Researcher: The target is a serine-type D-Ala-D-Ala carboxypeptidase from the Terrabacteria group.

Target sequence: MSRLGEEAKPPTNGHFRIGSNIKTFTSTVMLQLVAEGRIGLDEPAVDYLPEFGLDRRITVRMLLQHTSGVFNFTGEYYEDGTVMPGIPWQGQEWVDNRFKTYRPEELVRLALSKPVRFEPGTDWSYSNTNYVLARLLIEKVTGSSLAEEMQRLILL

Starting minibinder: MKIKFKDSKNFSPEQRIQYKIFKRLYKIAKKLAKKNKDASDVVEDFFRMFFKLYFKNSDAIIEFPLD

Computed backbone of the complex, before any changes:
Amino acid sequence: MSRLGEEAKPPTNGHFRIGSNIKTFTSTVMLQLVAEGRIGLDEPAVDYLPEFGLDRRITVRMLLQHTSGVFNFTGEYYEDGTVMPGIPWQGQEWVDNRFKTYRPEELVRLALSKPVRFEPGTDWSYSNTNYVLARLLIEKVTGSSLAEEMQRLILL
Amino acid sequence: MKIKFKDSKNFSPEQRIQYKIFKRLYKIAKKLAKKNKDASDVVEDFFRMFFKLYFKNSDAIIEFPLD
């Protein structure tokens, strides 16, 4: 990319960096697995991906549609004015950690350590955590990487 | 109710590529939905949401015909 991309660093709150089709692609892989009978959209996500102890009311559908209520690991503002930070993105803490690579499991566990935004299915809030969970769920059910499943999807 | 796509006059080259991929994924999802009722119920809602989230800062127009 040109020097503009190097000098104009957009916020990394998740929305801009994932503005590509990755979430659309991930959801379409999920729909392929549903069509194959391997995943139920209205089944608890925890039945497919038990290691995080997700609330059983959170369905696969809720992850894809951002209705799970799960904390966004980039940080949240709550309705009562509470600010709950996620991964570092400013100040000295950001400077100290700006080269740290986060494993998907670390992002999920950070998010689940924070208060939920709302009870599952009762509201809508964009959360990058939903799609990290969706990726991990796909990989667990298939035994394949998400990239491999994306390749399988386009050969359909 | 089907999504109808219109090209934006103001897409950057990258946005145009992403839009073509988005349209192809929609067609794939519609094909999959013919085989499963649960999938068919959500395809339109998912892709409307994805368009709003991922093309919000473009001049792209998606028309949503009333049903």
């Amino acid at each position: 990319m040109s020097r503009l991309g190097e000098e104009a660093k957009p916020p990394t709150n998740g929305h801009f960096r994932i503005g590509s089709n990755i979430k659309t692609f991930t959801s379409t892989v999920m729909l392929q697995l549903v069509a194959e009978g391997r995943i139920g959209l209205d089944e608890p996500a925890v039945d497919y991906l038990p290691e995080f102890g997700l609330d059983r009311r959170i369905t696969v559908r809720m992850l894809l549609q951002h209705t799970s209520g799960v904390f966004n690991f980039t940080g949240e503002y709550y309705e009562d004015g509470t600010v709950m930070p996620g991964i570092p993105w400013q100040g000295q803490e950001w400077v100290d950690n700006r080269f740290k690579t986060y494993r998907p499991e670390e992002l999920v566990r950070l998010a689940l350590s924070k208060p939920v935004r709302f009870e599952p299915g009762t509201d809508w809030s964009y959360s990058n955590t939903n799609y990290v969970l969706a990726r991990l769920l796909i990989e667990k059910v298939t035994g394949s990487s998400l990239a491999e499943e994306m390749q399988r999807l386009i050969l359909l | 109710m089907k999504i109808k796509f219109k090209d934006s006059k103001n897409f950057s080259p990258e946005q145009r590529i992403q839009y073509k991929i988005f349209k192809r994924l929609y067609k794939i999802a519609k094909k999959l939905a013919k085989k499963n009722k649960d999938a068919s119920d959500v395809v339109e809602d998912f892709f409307r949401m994805f368009f709003k989230l991922y093309f919000k800062n473009s001049d792209a127009i998606i028309e949503f015909p009333l049903d």

Modeller: All structures and binding outcomes here are computed, not measured.

Researcher: The first trial changes the binder's isoleucine 28 to histidine, phenylalanine 47 to histidine and tyrosine 54 to leucine. What happens?

Modeller: Predicted affinity falls sharply. In the parent sequence these residues rest against target Leu153, Thr24 and Lys23, respectively. The variant cannot be placed reliably; polar histidines may be poor substitutes for that hydrophobic packing.

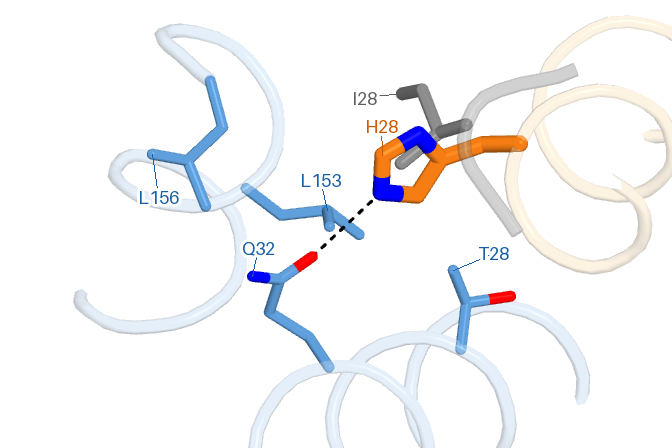
Isoleucine 28 to histidine near target Thr28 and Leu153, with the old side chain gray, the new orange and the target blue. The close-ups each come from a single predicted structure, whose polar contacts are dashed; some don't hold up in repeat predictions, and the text doesn't count them.

Researcher: What about aspartate 38 to asparagine, valine 43 to leucine and phenylalanine 47 to leucine?

Modeller: There is a large fall in predicted affinity, and no dependable pose. Binder Asp38 and Val43 only graze the target, so losing the ring against target Thr24 is a plausible cause, though not an isolated one.

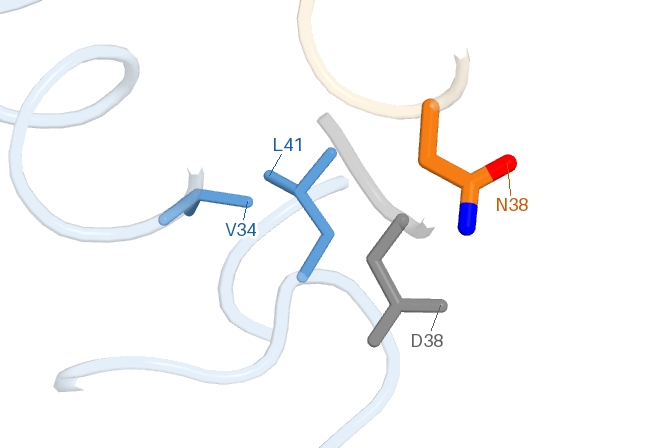
Aspartate 38 to asparagine, with target Val34 and Leu41.

Researcher: And phenylalanine 11 to leucine, tyrosine 19 to phenylalanine, tyrosine 26 to phenylalanine and phenylalanine 50 to glycine?

Modeller: Predicted affinity falls steeply, leaving the placement uncertain. Of these, only Phe50 has steady contacts, with target Thr24 and Ser27. Glycine removes that side chain and may loosen the binder's second helix.

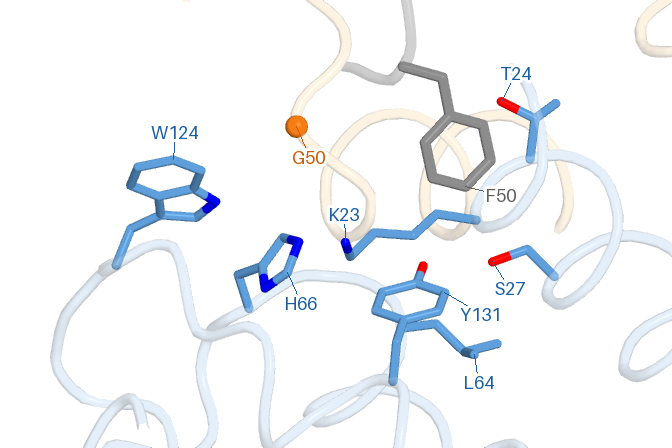
Phenylalanine 50 to glycine, overlaid on the parent's pose near target Thr24 and Ser27.

Researcher: Arginine 24 to glutamate, phenylalanine 46 to leucine and phenylalanine 47 to glutamine?

Modeller: Predicted affinity falls far below the parent's. Glu24 loses the hydrogen bond to target Ile154's backbone, and Gln47 leaves target Thr24. Leu46 trades target Leu31, Leu64 and Gln65 for Ser27. The binder shifts, and new polar contacts with target Arg61 apparently cannot compensate.

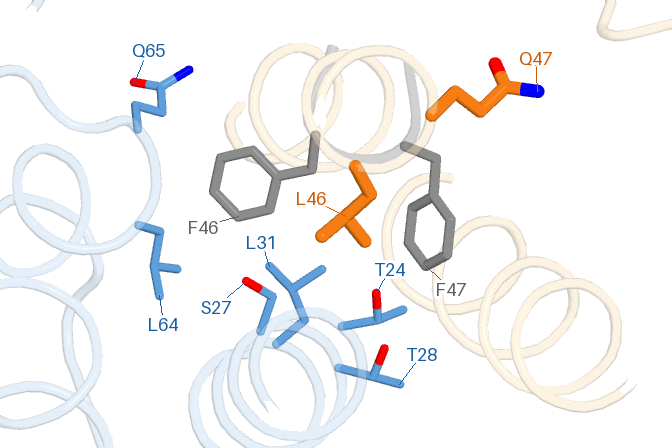
Phenylalanine 46 to leucine and phenylalanine 47 to glutamine, with target Thr24, Ser27 and Leu64.

Researcher: How do leucine 32 to methionine, phenylalanine 47 to tryptophan and tyrosine 54 to arginine fare?

Modeller: They bring a steep fall in predicted affinity. Met32 exchanges target Ala35 for Thr28 and Leu31, while Arg54 moves from target Lys23 to Ser20. Trp47 adds target Thr28, but binder Phe22 loses target Thr24, perhaps crowded out by the larger ring.

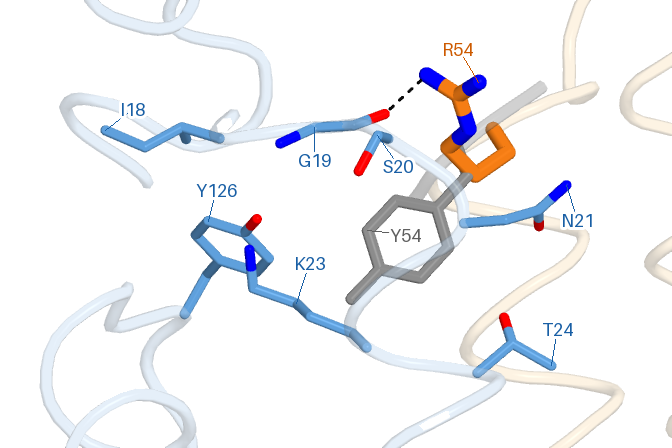
Tyrosine 54 to arginine, with target Ser20 and Lys23.

Researcher: Phenylalanine 22 to valine, aspartate 45 to asparagine and tyrosine 54 to glutamine?

Modeller: Predicted affinity falls heavily, with no trustworthy complex. The rings that meet target Thr24 and Lys23 are gone, which probably matters more than Asp45's faint contact with target Gln65.

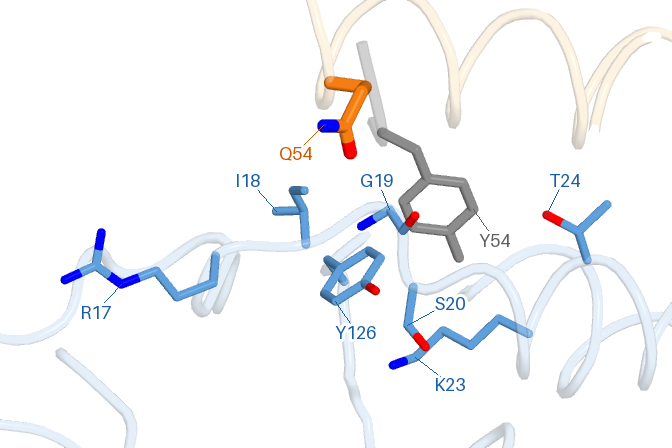
Tyrosine 54 to glutamine, with target Lys23 and Thr24.

Researcher: What follows from alanine 29 to asparagine, asparagine 36 to tryptophan and tyrosine 54 to histidine?

Modeller: A large fall in predicted affinity. Asn29 gains a hydrogen bond to target Thr28, and His54 to target Ser20's backbone, but Trp36 loses the loop's bond to target Val34. The binder repositions and its Phe22 leaves target Thr24, suggesting that new hydrogen bonds need not repay disturbed packing.

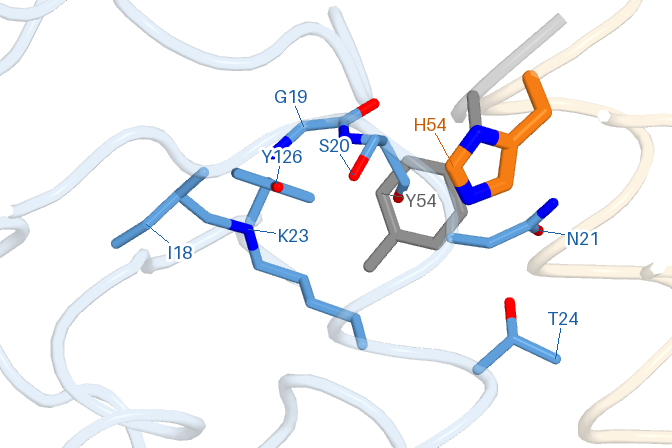
Tyrosine 54 to histidine, with target Ser20 and Lys23.

Researcher: Phenylalanine 22 to leucine, alanine 29 to tyrosine, leucine 32 to valine and tyrosine 54 to aspartate?

Modeller: Predicted affinity falls sharply, and the pose is unresolved. Ala29 sits close to target Thr28 and Leu31, where tyrosine may not fit. The other mutations all shrink side chains that contact the target.

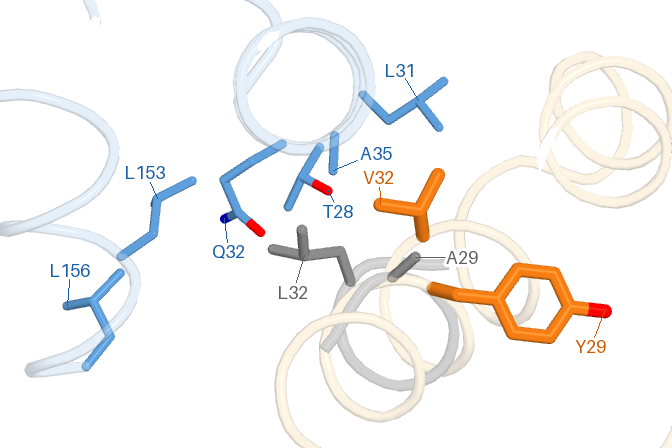
Leucine 32 to valine and alanine 29 to tyrosine, with target Thr28, Leu31 and Gln32.

Researcher: Next are glutamine 18 to valine, leucine 32 to tyrosine, valine 42 to tyrosine and aspartate 45 to tyrosine.

Modeller: Predicted affinity falls a long way, without a credible pose. Valine cannot make Gln18's side-chain hydrogen bond to target Asn21, and the tyrosines may crowd the surface around target Gln32 and Leu41.

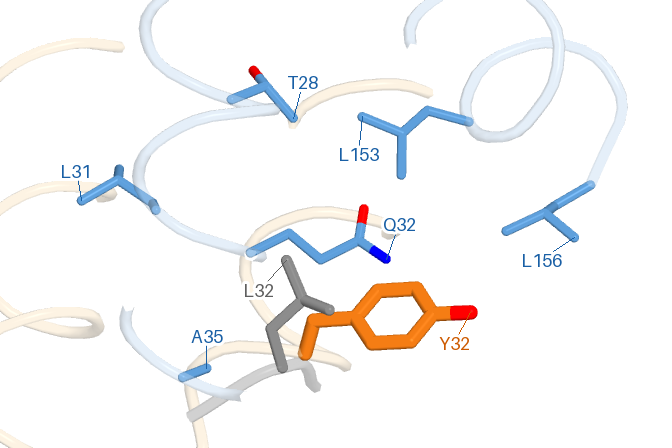
Leucine 32 to tyrosine, with target Gln32 and Ala35.

Researcher: Glutamine 18 to arginine, phenylalanine 46 to tryptophan and methionine 49 to phenylalanine?

Modeller: The fall in predicted affinity is large. Trp46 extends to target Ser27 and Leu41, while Phe49 swaps target Gln65 and His66 for Trp124. Arg18 loses the hydrogen bonds to target Asn21, possibly outweighing the broader packing.

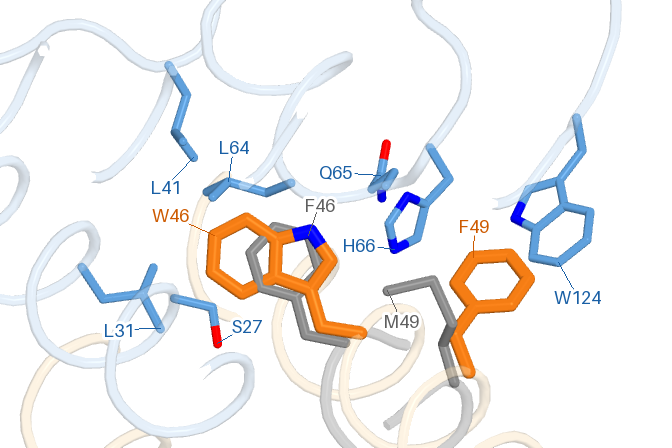
Phenylalanine 46 to tryptophan and methionine 49 to phenylalanine, with target Leu64, Gln65 and Trp124.

Researcher: Alanine 29 to valine, alanine 39 to glycine, phenylalanine 47 to tyrosine and phenylalanine 50 to isoleucine?

Modeller: Predicted affinity falls steeply. Both phenylalanines lie against target Thr24 in the parent sequence, and glycine may weaken the second helix. Without a reliable pose, the cause stays open.

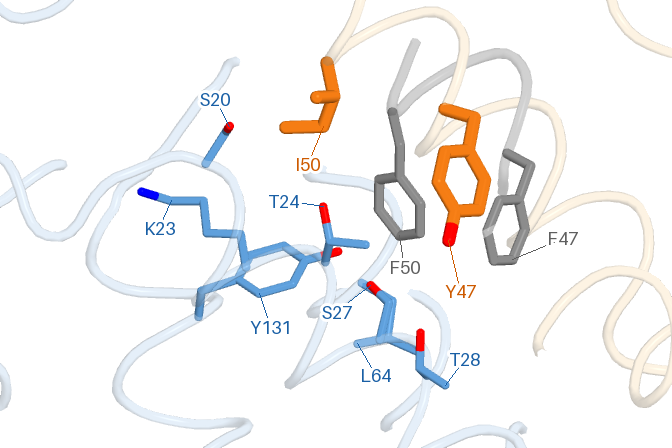
Phenylalanine 50 to isoleucine and phenylalanine 47 to tyrosine, with target Thr24 and Ser27.

Researcher: And glutamine 18 to leucine, leucine 32 to methionine, valine 42 to tyrosine and tyrosine 54 to leucine?

Modeller: Again predicted affinity falls greatly, and no clear arrangement emerges. Leu18 lacks the amide that bonds to target Asn21, and Leu54 lacks the ring beside target Lys23; either could contribute. The starting design remains the parent sequence.

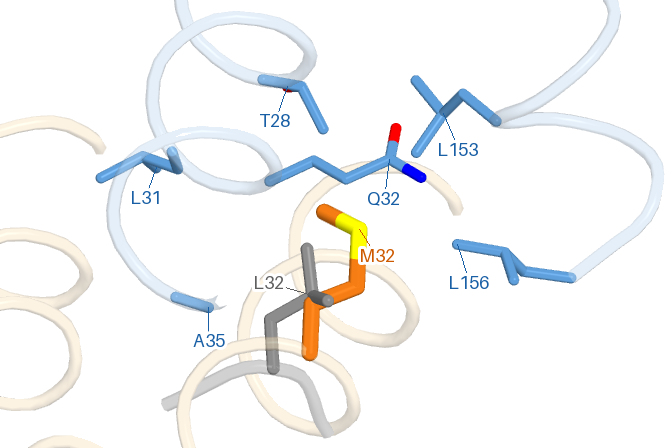
Leucine 32 to methionine, with target Leu31, Gln32 and Ala35.

Researcher: Phenylalanine 46 to valine, phenylalanine 50 to glutamate, leucine 53 to lysine and lysine 56 to asparagine?

Modeller: Predicted affinity rises, and this becomes the parent sequence. Glu50 keeps contact with target Thr24, reaches Lys23 and hydrogen-bonds to Tyr126; its negative charge may suit that lysine. Val46 meets target Ser27 and Leu64, Lys53 keeps target Tyr126 but loses Trp124, and Asn56 makes no lasting contact. The binder shifts, and its Asp45 bonds to target Gln65. No mutation can be credited alone.

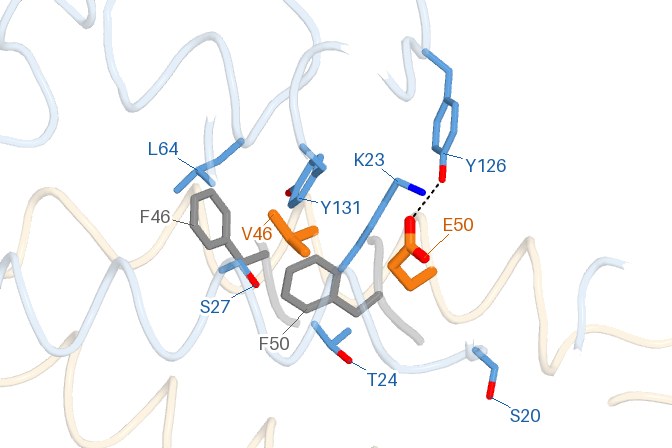
Phenylalanine 50 to glutamate and phenylalanine 46 to valine, with target Lys23, Leu64 and Tyr126.

Researcher: What about glutamate 14 to aspartate, asparagine 36 to serine and glutamate 50 to aspartate?

Modeller: Predicted affinity falls. Binder positions 14 and 36 hardly engage the target either way. Asp50 bonds to target Thr24's backbone but loses Lys23 and Tyr126, suggesting that the acid needs glutamate's reach.

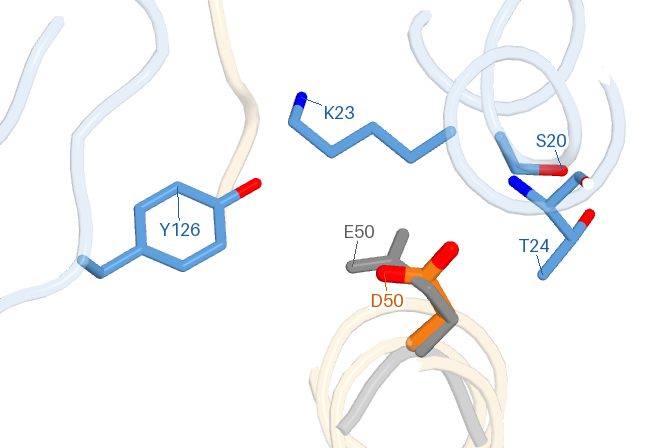
Glutamate 50 to aspartate, with target Lys23, Thr24 and Tyr126.

Researcher: Glutamate 14 to leucine, leucine 25 to asparagine and phenylalanine 47 to alanine?

Modeller: Predicted affinity falls sharply, and the binder's position becomes uncertain. Leu25 nestles against target Asn21, Thr24 and Phe25, and binder Phe47 also covers that threonine. The replacements probably strip away this hydrophobic packing.

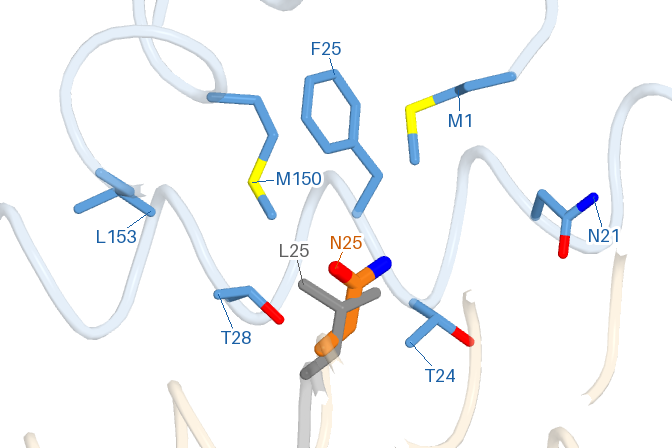
Leucine 25 to asparagine, with target Asn21, Thr24 and Phe25.

Researcher: Isoleucine 21 to tyrosine, phenylalanine 22 to histidine, leucine 25 to histidine and asparagine 36 to leucine?

Modeller: A steep fall in predicted affinity follows. Tyr21 loses target Asn21 and Phe25, and both histidines lose target Thr24, although His22 bonds to target Asn21 and Leu36 gains packing around target Val34. The first helix seems to need its nonpolar face.

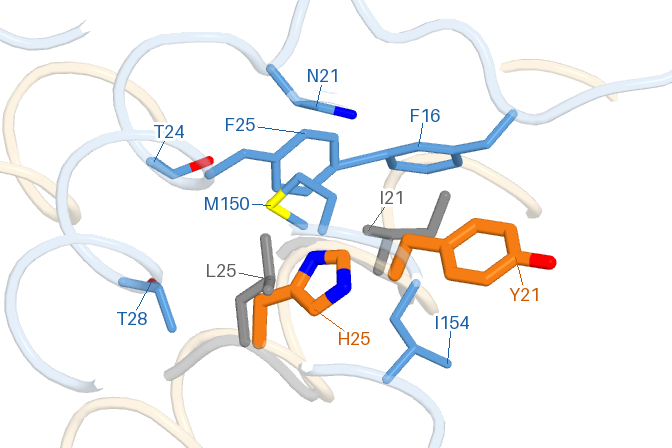
Leucine 25 to histidine and isoleucine 21 to tyrosine, with target Asn21, Phe25 and Met150.

Researcher: Isoleucine 21 to valine, leucine 32 to isoleucine and arginine 48 to methionine?

Modeller: Predicted affinity rises, and these mutations are kept. Val21 retains target Asn21 but releases Phe25, Ile32 adds target Leu31 to Gln32, and position 48 still has no steady contact. Binder Val42 and Val46 gain target Leu31 and Thr24, respectively, so closer seating may explain the rise, although binder Ile28 loses target Thr28.

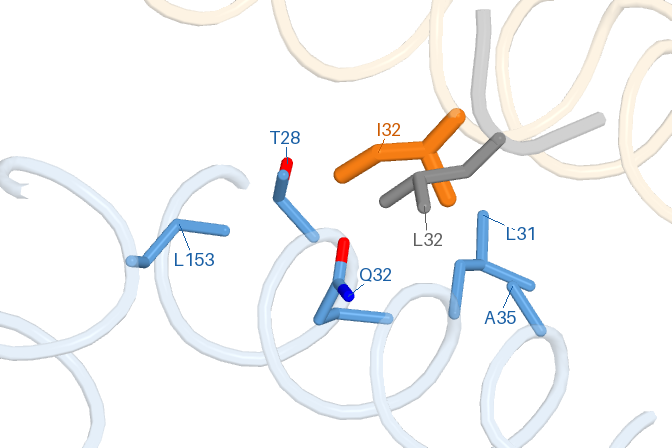
Leucine 32 to isoleucine, with target Leu31 and Gln32.

Researcher: Which design is best overall?

Modeller: That one, with predicted affinity far above the start and a confidently modelled interface. It carries Val21, Ile32, Val46, Met48, Glu50, Lys53 and Asn56.

Final sequence: MKIKFKDSKNFSPEQRIQYKVFKRLYKIAKKIAKKNKDASDVVEDVFMMEFKKYFNNSDAIIEFPLD

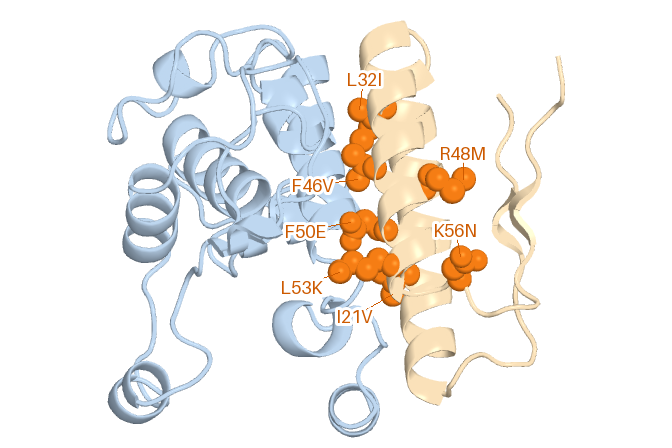
The final complex, with the target pale blue, the binder pale orange and side chains that differ from the start as orange spheres.

Researcher: What does this target want from a binder?

Modeller: The predictions favor nonpolar side chains from both binder helices: Phe22, Leu25 and Phe47 around target Thr24, and compact, branched Ile32, Val42 and Val46 across target Leu31 and Leu64. Polar partners border that patch, with binder Gln18 bonding to target Asn21, Asp45 to target Gln65, and the long acid Glu50 to target Tyr126. Binder Met49, Lys53 and Tyr54 add packing nearby.

They disfavor designs that replace binder Gln18, Phe22, Phe47 or Tyr54, make position 25 polar, shorten Glu50, or enlarge positions 29 and 42. Every trial combines mutations, so these preferences for individual positions remain inferences.